Q: The target is Holliday junction resolvase from Deinococcus irradiatisoli: MTARSTPKKRVNSRAKGKRGELDLAHALTAAGFPASRGQQRKGGEESPDVICEALRGFHIEAKITATCKMHSPAQLREWDAQAQRDAGQFRTPLVIHRWNGNKTWWVRLLKPGWPAVWLTLPEFLTSTHIWESV

The starting minibinder is: EEESEEEREEREAAKREMVAAYAEGDEEKVFALAEFLAERAPPAVSALAKSILKRLRSGEVQGEERRFTLEALLVLILLSSQ

Modelled complex:
């Protein structure tokens, strides 16, 4: 076997995404919601980014970026569409977002039939039943 | 448990007044009406609404995050009551 593919000398967005999922799993676990990073990542379409039994009614898209994207309509359209596709018809899509220099995780709730809204992670974790799809 | 017609009308009037207060930028009135409606909501909704109100009143949330937090309160109160 030849040498494994070597990434170019630039920021590897895939590696950054994988660390973000691990960081989120740690934050959930610290909050009393045991979680882990998904074992098989297939571009995020068929495998959950984060596995958390207490949140099995949700699909989680973890998004860590250099700057805040809460005000970026184009970015949010893209993230929402991905989360909605991957959630299927029985789970509520979530985009869980953090950016460099910010210690707060923000949860974008995409409950079907409701406007999209943002809550902090602690607020979401104390109110999950409100946001589940029926 | 069934809500009386008078109680329902009072809740619906409070919702309309809260939306009007929000449009006018009268945050104190929005908070008072949201608290009134939260007291009459299911326990989970009430608890979340009160947590959000606490963050808004404390000054803990500033700038653009404050706007998102206020929007979340409004959506919660307006759409979760029945």
């Amino acid at each position: 076997m030849t040498a494994r593919s070597t990434p170019k000398k630039r920021v590897n967005s895939r590696a950054k995404g994988k660390r973000g999922e691990l960081d989120l799993a740690h934050a959930l676990t610290a909050a009393g919601f045991p979680a882990s990073r998904g074992q098989q990542r297939k571009g995020g379409e068929e495998s959950p980014d984060v596995i958390c039994e207490a949140l099995r009614g949700f699909h989680i898209e973890a998004k860590i970026t250099a700057t805040c994207k809460m005000h970026s309509p184009a970015q949010l359209r893209e993230w929402d569409a991905q989360a909605q596709r991957d959630a299927g018809q029985f789970r509520t899509p979530l985009v869980i977002h953090r950016w460099n220099g910010n210690k707060t995780w923000w949860v974008r709730l995409l409950k079907p039939g409701w406007p999209a809204v943002w809550l902090t992670l602690p607020e979401f974790l104390t109110s999950t039943h409100i946001w589940e799809s029926v | 448990e069934e809500e009386s017609e008078e109680e329902r009308e009072e809740r619906e009037a409070a919702k309309r007044e809260m939306v009007a207060a929000y449009a006018e930028g009268d945050e104190e009135k929005v908070f008072a009406l949201a608290e009134f409606l939260a007291e009459r909501a299911p326990p989970a909704v009430s608890a979340l609404a009160k947590s959000i109100l606490k963050r808004l009143r404390s000054g803990e949330v500033q700038g653009e995050e404050r706007r998102f937090t206020l929007e979340a309160l409004l959506v919660l109160i307006l759409l979760s009551s029945q």

A: All structures and binding effects discussed here are computed predictions, not experimental measurements.

Q: The first variant changes S to R at position 80, in binder helix 4, where the serine only grazes target W114. What verdict would you give it for binding?

A: Unfavourable; predicted binding drops sharply. The arginine lies against target W114 and I130 and hydrogen-bonds to the I130 backbone, while binder E65 reaches target W99. However, binder L76 loses target I130, and binder L79 loses target P115. Accommodating the long, charged side chain may disturb nonpolar packing that is worth more than the added contacts.

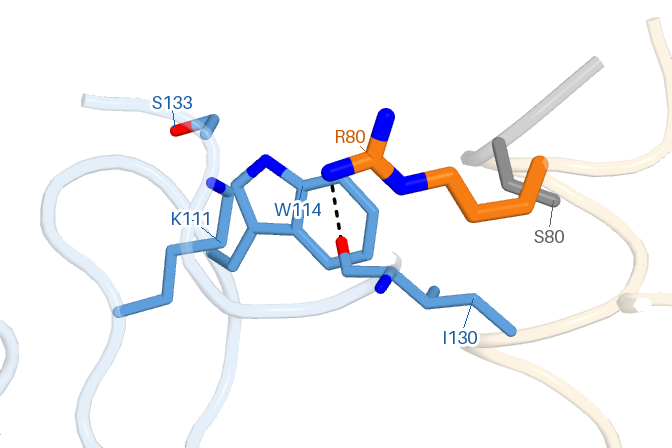
S to R at position 80, with the old side chain gray, the new one orange, and target K111, W114, I130 and S133 blue. Dashes in these pictures mark polar contacts in a single prediction; some don't hold up in repeat predictions, and the text doesn't count them.

Q: Binder I52, in helix 3, makes only light contact with target L119 and E123. Is I to V at position 52 a gain, a loss or a wash?

A: A large predicted loss, with no reliable placement of the binder. Valine is just one carbon smaller, and the light contacts do not explain so large an effect. The isoleucine might help support the binder's own fold.

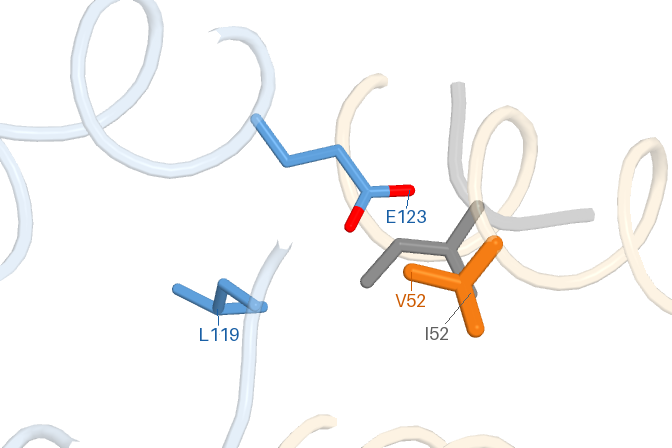
I to V at position 52, beside target L119 and E123.

Q: In the same helix, binder L48 nestles against target E123, S127, I130 and W131. Briefly, what does L to K at position 48 do to binding?

A: It is predicted to impair it severely, and no convincing complex emerges. Lysine probably brings a charge against the nonpolar I130 and W131 of the target, where shedding water would cost more than nearby E123 could repay.

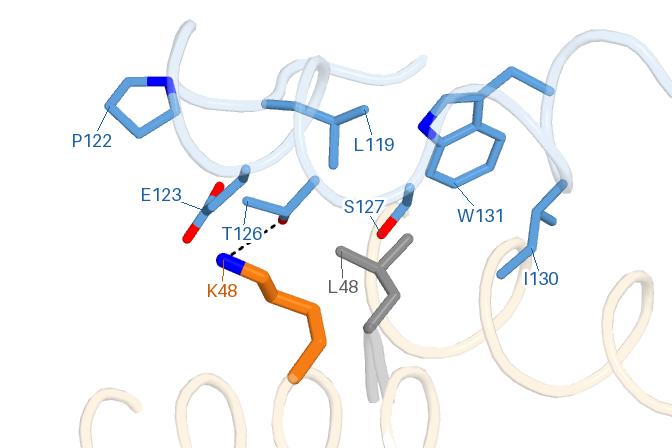
L to K at position 48, with target residues including E123, S127, I130 and W131.

Q: Is L to I at position 48, replacing the same leucine on that patch, expected to enhance or reduce affinity?

A: It is expected to reduce it greatly, leaving the binding arrangement uncertain. Isoleucine matches leucine in size and nonpolar character but branches closer to the backbone, which suggests that this site is sensitive to shape.

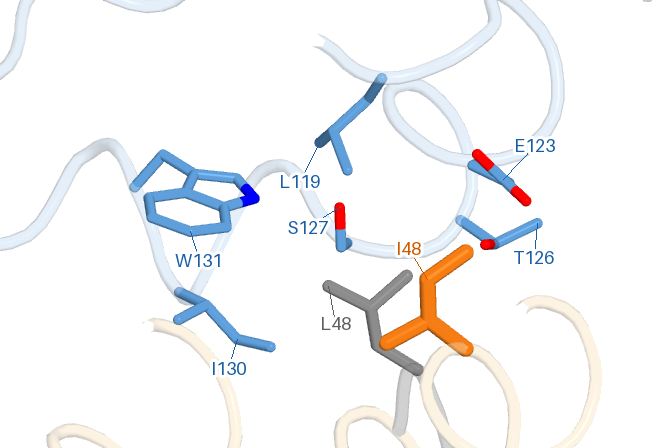
L to I at position 48, near target L119, E123, T126, S127, I130 and W131.

Q: Binder E65, in helix 4, rests on target W106. What is the verdict on E to H at position 65?

A: Strongly unfavourable; modelled binding goes down. Histidine keeps the contact with target W106 and adds M70 and W99, so the contacts alone do not account for the drop. One possibility is that glutamate's negative charge matters, since it often stabilizes the first turn of a helix.

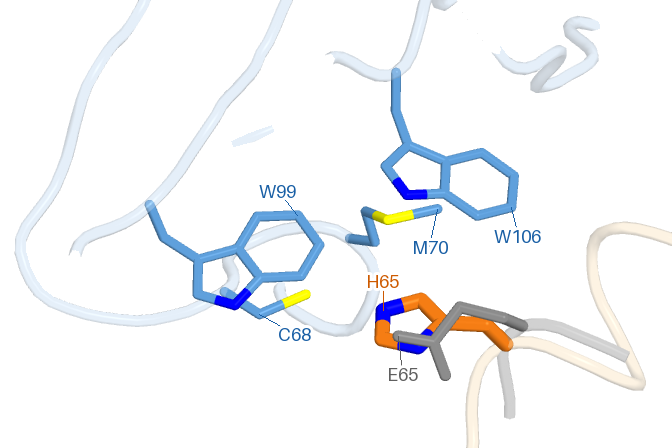
E to H at position 65, among target C68, M70, W99 and W106.

Q: Binder A44, in helix 3, touches target I130. A quick check on A to L at position 44: gain, loss or wash?

A: A heavy loss in the prediction, which no longer settles on a trustworthy pose. Although leucine suits an isoleucine neighbour chemically, its bulky nonpolar tip may not fit at this spot.

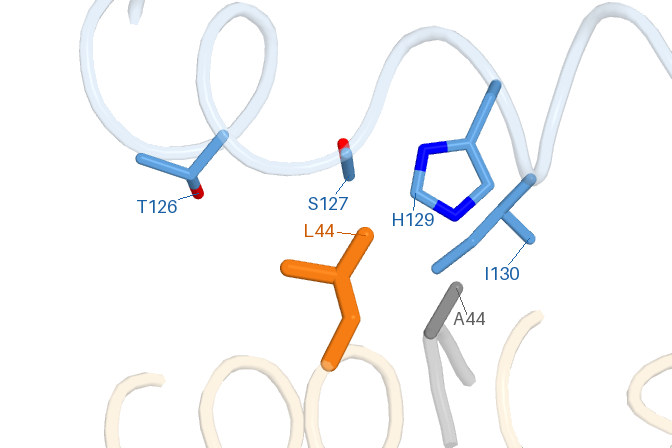
A to L at position 44, alongside target T126, S127, H129 and I130.

Q: Binder R55, also in helix 3, lies against target E123 and forms a salt bridge with it. How does R to Y at position 55 affect binding?

A: It badly impairs predicted binding, and the binder cannot be placed with confidence. Tyrosine has no positive charge to pair with the glutamate, so losing the salt bridge is a likely cause.

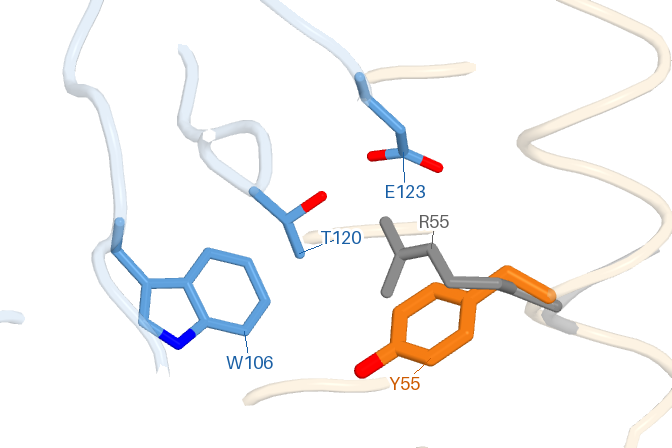
R to Y at position 55, with the variant overlaid on the earlier design's pose near target W106, T120 and E123.

Q: Binder L76, in helix 4, presses against target I130 and W131. Should L to A at position 76 raise or lower affinity?

A: It is expected to lower it substantially. Alanine makes no lasting target contact. Binder V75 picks up target W131, but binder E65 loses target W106 and binder L79 loses target P115. A methyl group is probably too short to fill the space leucine occupies. The starting design remains the running best.

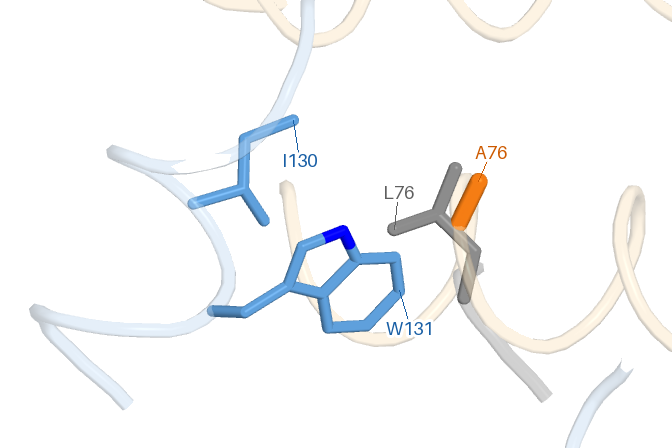
L to A at position 76, facing target I130 and W131.

Q: One turn along, binder L79 sits against target W114 and P115. What verdict does L to M at position 79 get?

A: Favourable; predicted binding goes up, and this variant becomes the running best. Methionine touches the same target residues, while binder E64 loses its packing against target H71. The contacts offer no clear explanation, though a flexible, unbranched side chain may settle more comfortably against the tryptophan and proline rings.

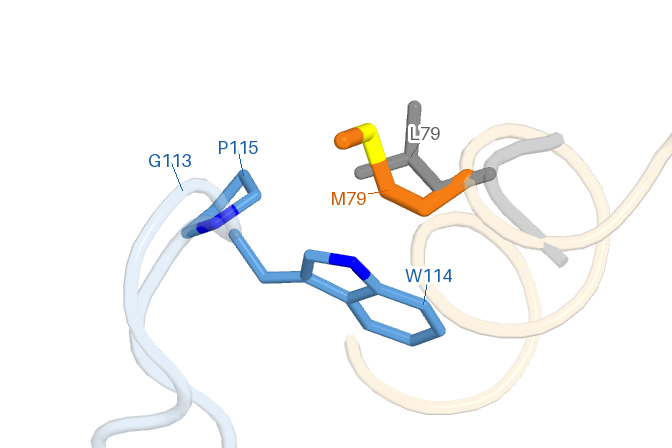
L to M at position 79, next to target G113, W114 and P115.

Q: With M79 carried forward, the next change is R to D at position 66, in helix 4, where the arginine has no consistent target contact. Gain, loss or wash?

A: A large computed loss. The aspartate hydrogen-bonds to target H71, and the binder shifts. Binder S51 now meets target E123, and binder R55 reaches target W106 and hydrogen-bonds to the backbone of target W118. Meanwhile, binder E65 leaves target W106, and binder F68 leaves target M70 and H71. Reversing the charge seems to trade useful packing for a poorer arrangement.

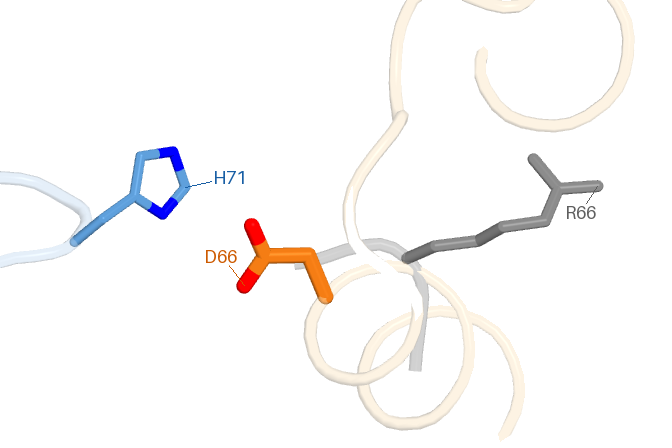
R to D at position 66, with the old binder overlaid on the new pose beside target H71.

Q: Back to the binder leucine that meets target I130 and W131. Briefly, L to H at position 76 and binding?

A: Predicted binding is greatly impaired, with no dependable model of the complex. Histidine offers more bulk than alanine, but its ring is flat and polar. Together, the two changes suggest that this patch needs both reach and nonpolar character.

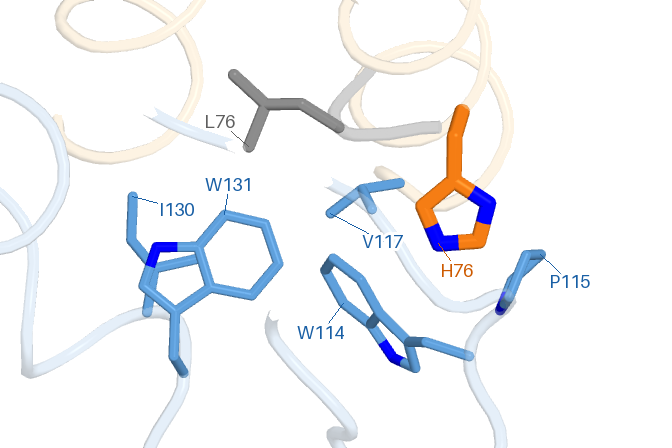
L to H at position 76, with the variant superimposed on the earlier design's pose near target W114, P115, V117, I130 and W131.

Q: Binder T69, in helix 4, just brushes target W106. Is T to Y at position 69 expected to be affinity-enhancing or affinity-reducing?

A: Expected to be strongly reducing, and where the binder sits becomes unclear. A light contact need not mean there is spare room, and the much larger tyrosine may crowd the target surface.

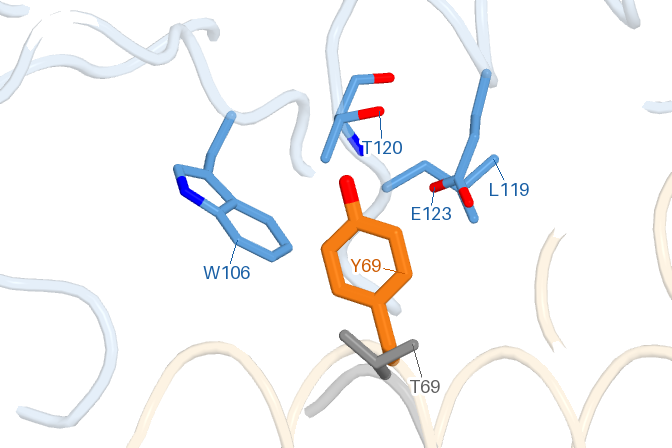
T to Y at position 69, with the variant placed on the earlier design's pose by target W106, L119, T120 and E123.

Q: How would you judge A to D at position 44, replacing the helix 3 alanine that touches target I130?

A: Neutral; predicted binding is about flat, so the running best keeps alanine. Aspartate retains target I130, and both touches and hydrogen-bonds to target H129. It may be tolerated where leucine is not because it is somewhat smaller and finds a polar partner, although the cost of shedding water could cancel the new bond's benefit.

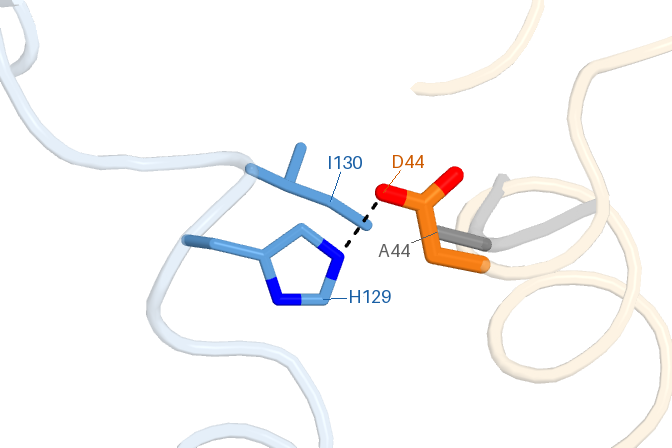
A to D at position 44, beside target H129 and I130.

Q: Binder F68, early in helix 4, contacts target M70, H71 and W118. Is F to P at position 68 a gain, a loss or a wash?

A: A predicted gain, making this the running best. Proline keeps those same partners. Binder E64 now rests on target C68 and forms a backbone hydrogen bond with target H71, while binder E65 hydrogen-bonds to target W106. The compact ring may let this end of the helix sit closer to the target. Proline often disrupts helices, but is more easily accommodated near their start.

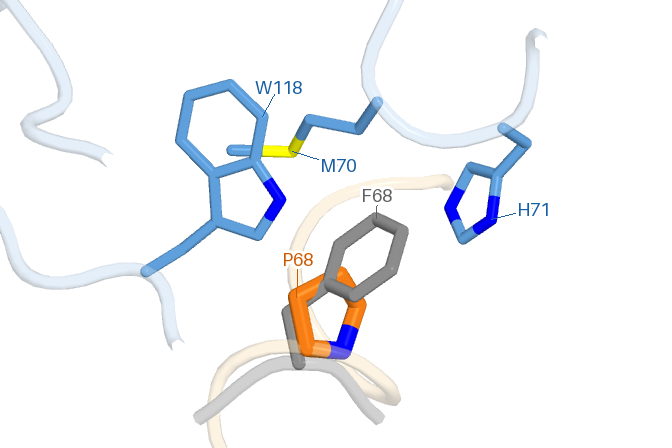
F to P at position 68, among target M70, H71 and W118.

Q: The binder now carries P68 and M79. Its G63, in the loop before helix 4, has no stable contact with the target. What does G to V at position 63 do to binding?

A: It has essentially no predicted effect, and glycine stays. Valine also finds no regular partner, and the hydrogen bond from binder E65 to target W106 disappears. The position probably lies too far from the target for an added side chain to help.

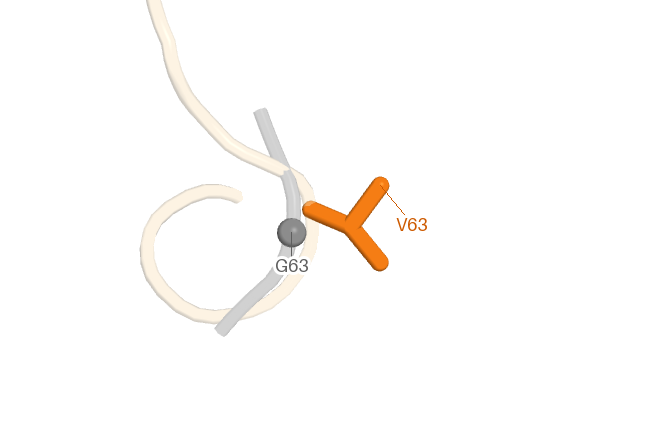
G to V at position 63, with no target residue close enough to be drawn.

Q: In that loop, binder E64 touches target C68 and has the backbone hydrogen bond with target H71. Is E to P at position 64 expected to enhance or reduce affinity?

A: It is expected to do neither, so glutamate stays. Proline preserves both interactions, suggesting that they do not need the glutamate's charge. Target M70 now meets binder E65 instead of binder P68, and E65 loses its hydrogen bond to target W106, again at little apparent cost.

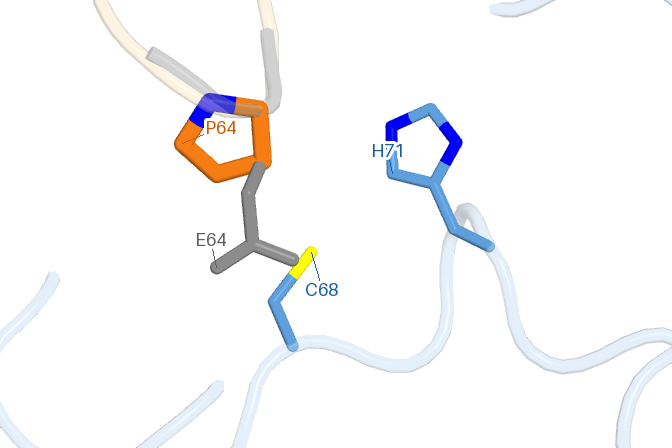
E to P at position 64, next to target C68 and H71.

Q: Binder L48 still sits against target E123, S127, I130 and W131. What is your verdict on L to M at position 48?

A: Unfavourable; computed binding falls steeply, and no credible pose is found. Methionine is nonpolar and flexible but lacks leucine's forked tip. With lysine and isoleucine also faring poorly, a close fit to leucine's shape is the likeliest requirement.

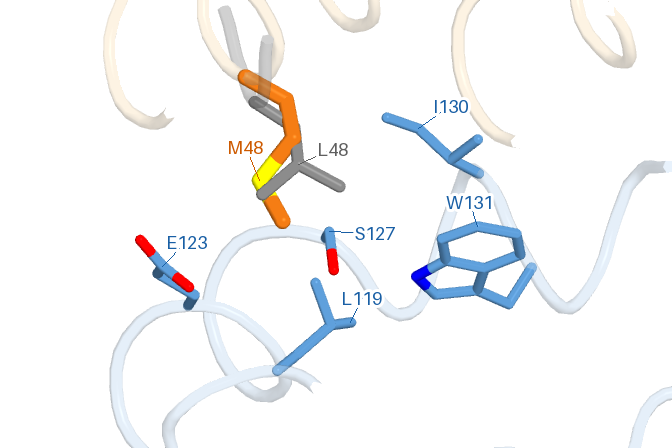
L to M at position 48, near target L119, E123, S127, I130 and W131.

Q: Binder M79 lies against target W114 and P115. M to R at position 79: gain, loss or wash?

A: A major predicted loss, with the binder's placement left in doubt. Arginine is flexible too, but it is longer and charged. Both leucine and methionine give a defined complex, so this target loop appears to prefer a medium-sized nonpolar partner.

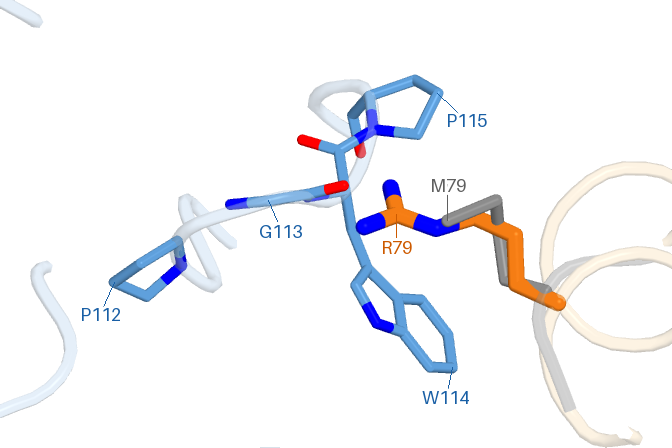
M to R at position 79, with the variant overlaid on the earlier design's pose beside target P112, G113, W114 and P115.

Q: Which design comes out best overall?

A: The one combining L to M at position 79 with F to P at position 68. It is predicted to bind better than the starting design, and its interface is modelled with confidence.

Its sequence is: EEESEEEREEREAAKREMVAAYAEGDEEKVFALAEFLAERAPPAVSALAKSILKRLRSGEVQGEERRPTLEALLVLILMSSQ

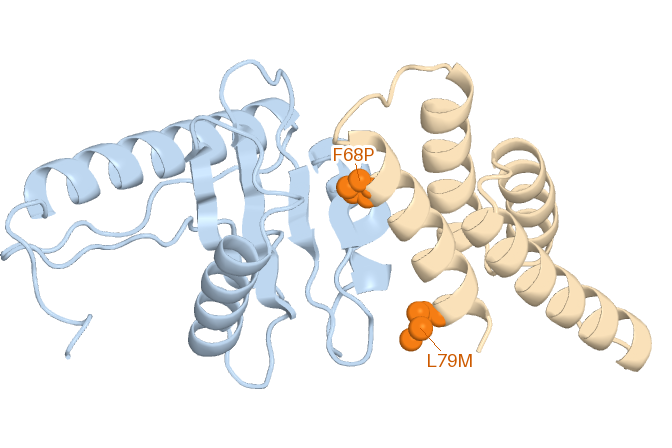
The whole final complex, with the target pale blue, the binder pale orange and the side chains that differ from the start as orange spheres.

Q: What does this target want from a binder?

A: The predictions favour closely fitted nonpolar side chains on helices 3 and 4. Target I130 and W131 are covered by binder L48 and L76, with leucine preferred over every alternative tried, while binder A44 and V45 add contact with I130. Target W114 and P115 take binder V75 and M79, with methionine favoured over leucine at 79. At target M70, H71 and W118, a compact proline at binder position 68 is favoured over phenylalanine.

Around that packing, they favour keeping binder R55 paired with target E123, binder E65 against target W106, and the backbone hydrogen bond between binder position 64 and target H71. The binder tolerates aspartate at 44, valine at 63 or proline at 64 without a clear gain.

They argue against lysine at binder position 48, histidine or alanine at 76, and arginine at 79 or 80, as well as bulky replacements such as leucine at 44 or tyrosine at 69. Binder I52 and R66 also appear worth keeping despite little direct contact. An added hydrogen bond is no assurance of better predicted binding, especially when existing nonpolar packing is lost along the way.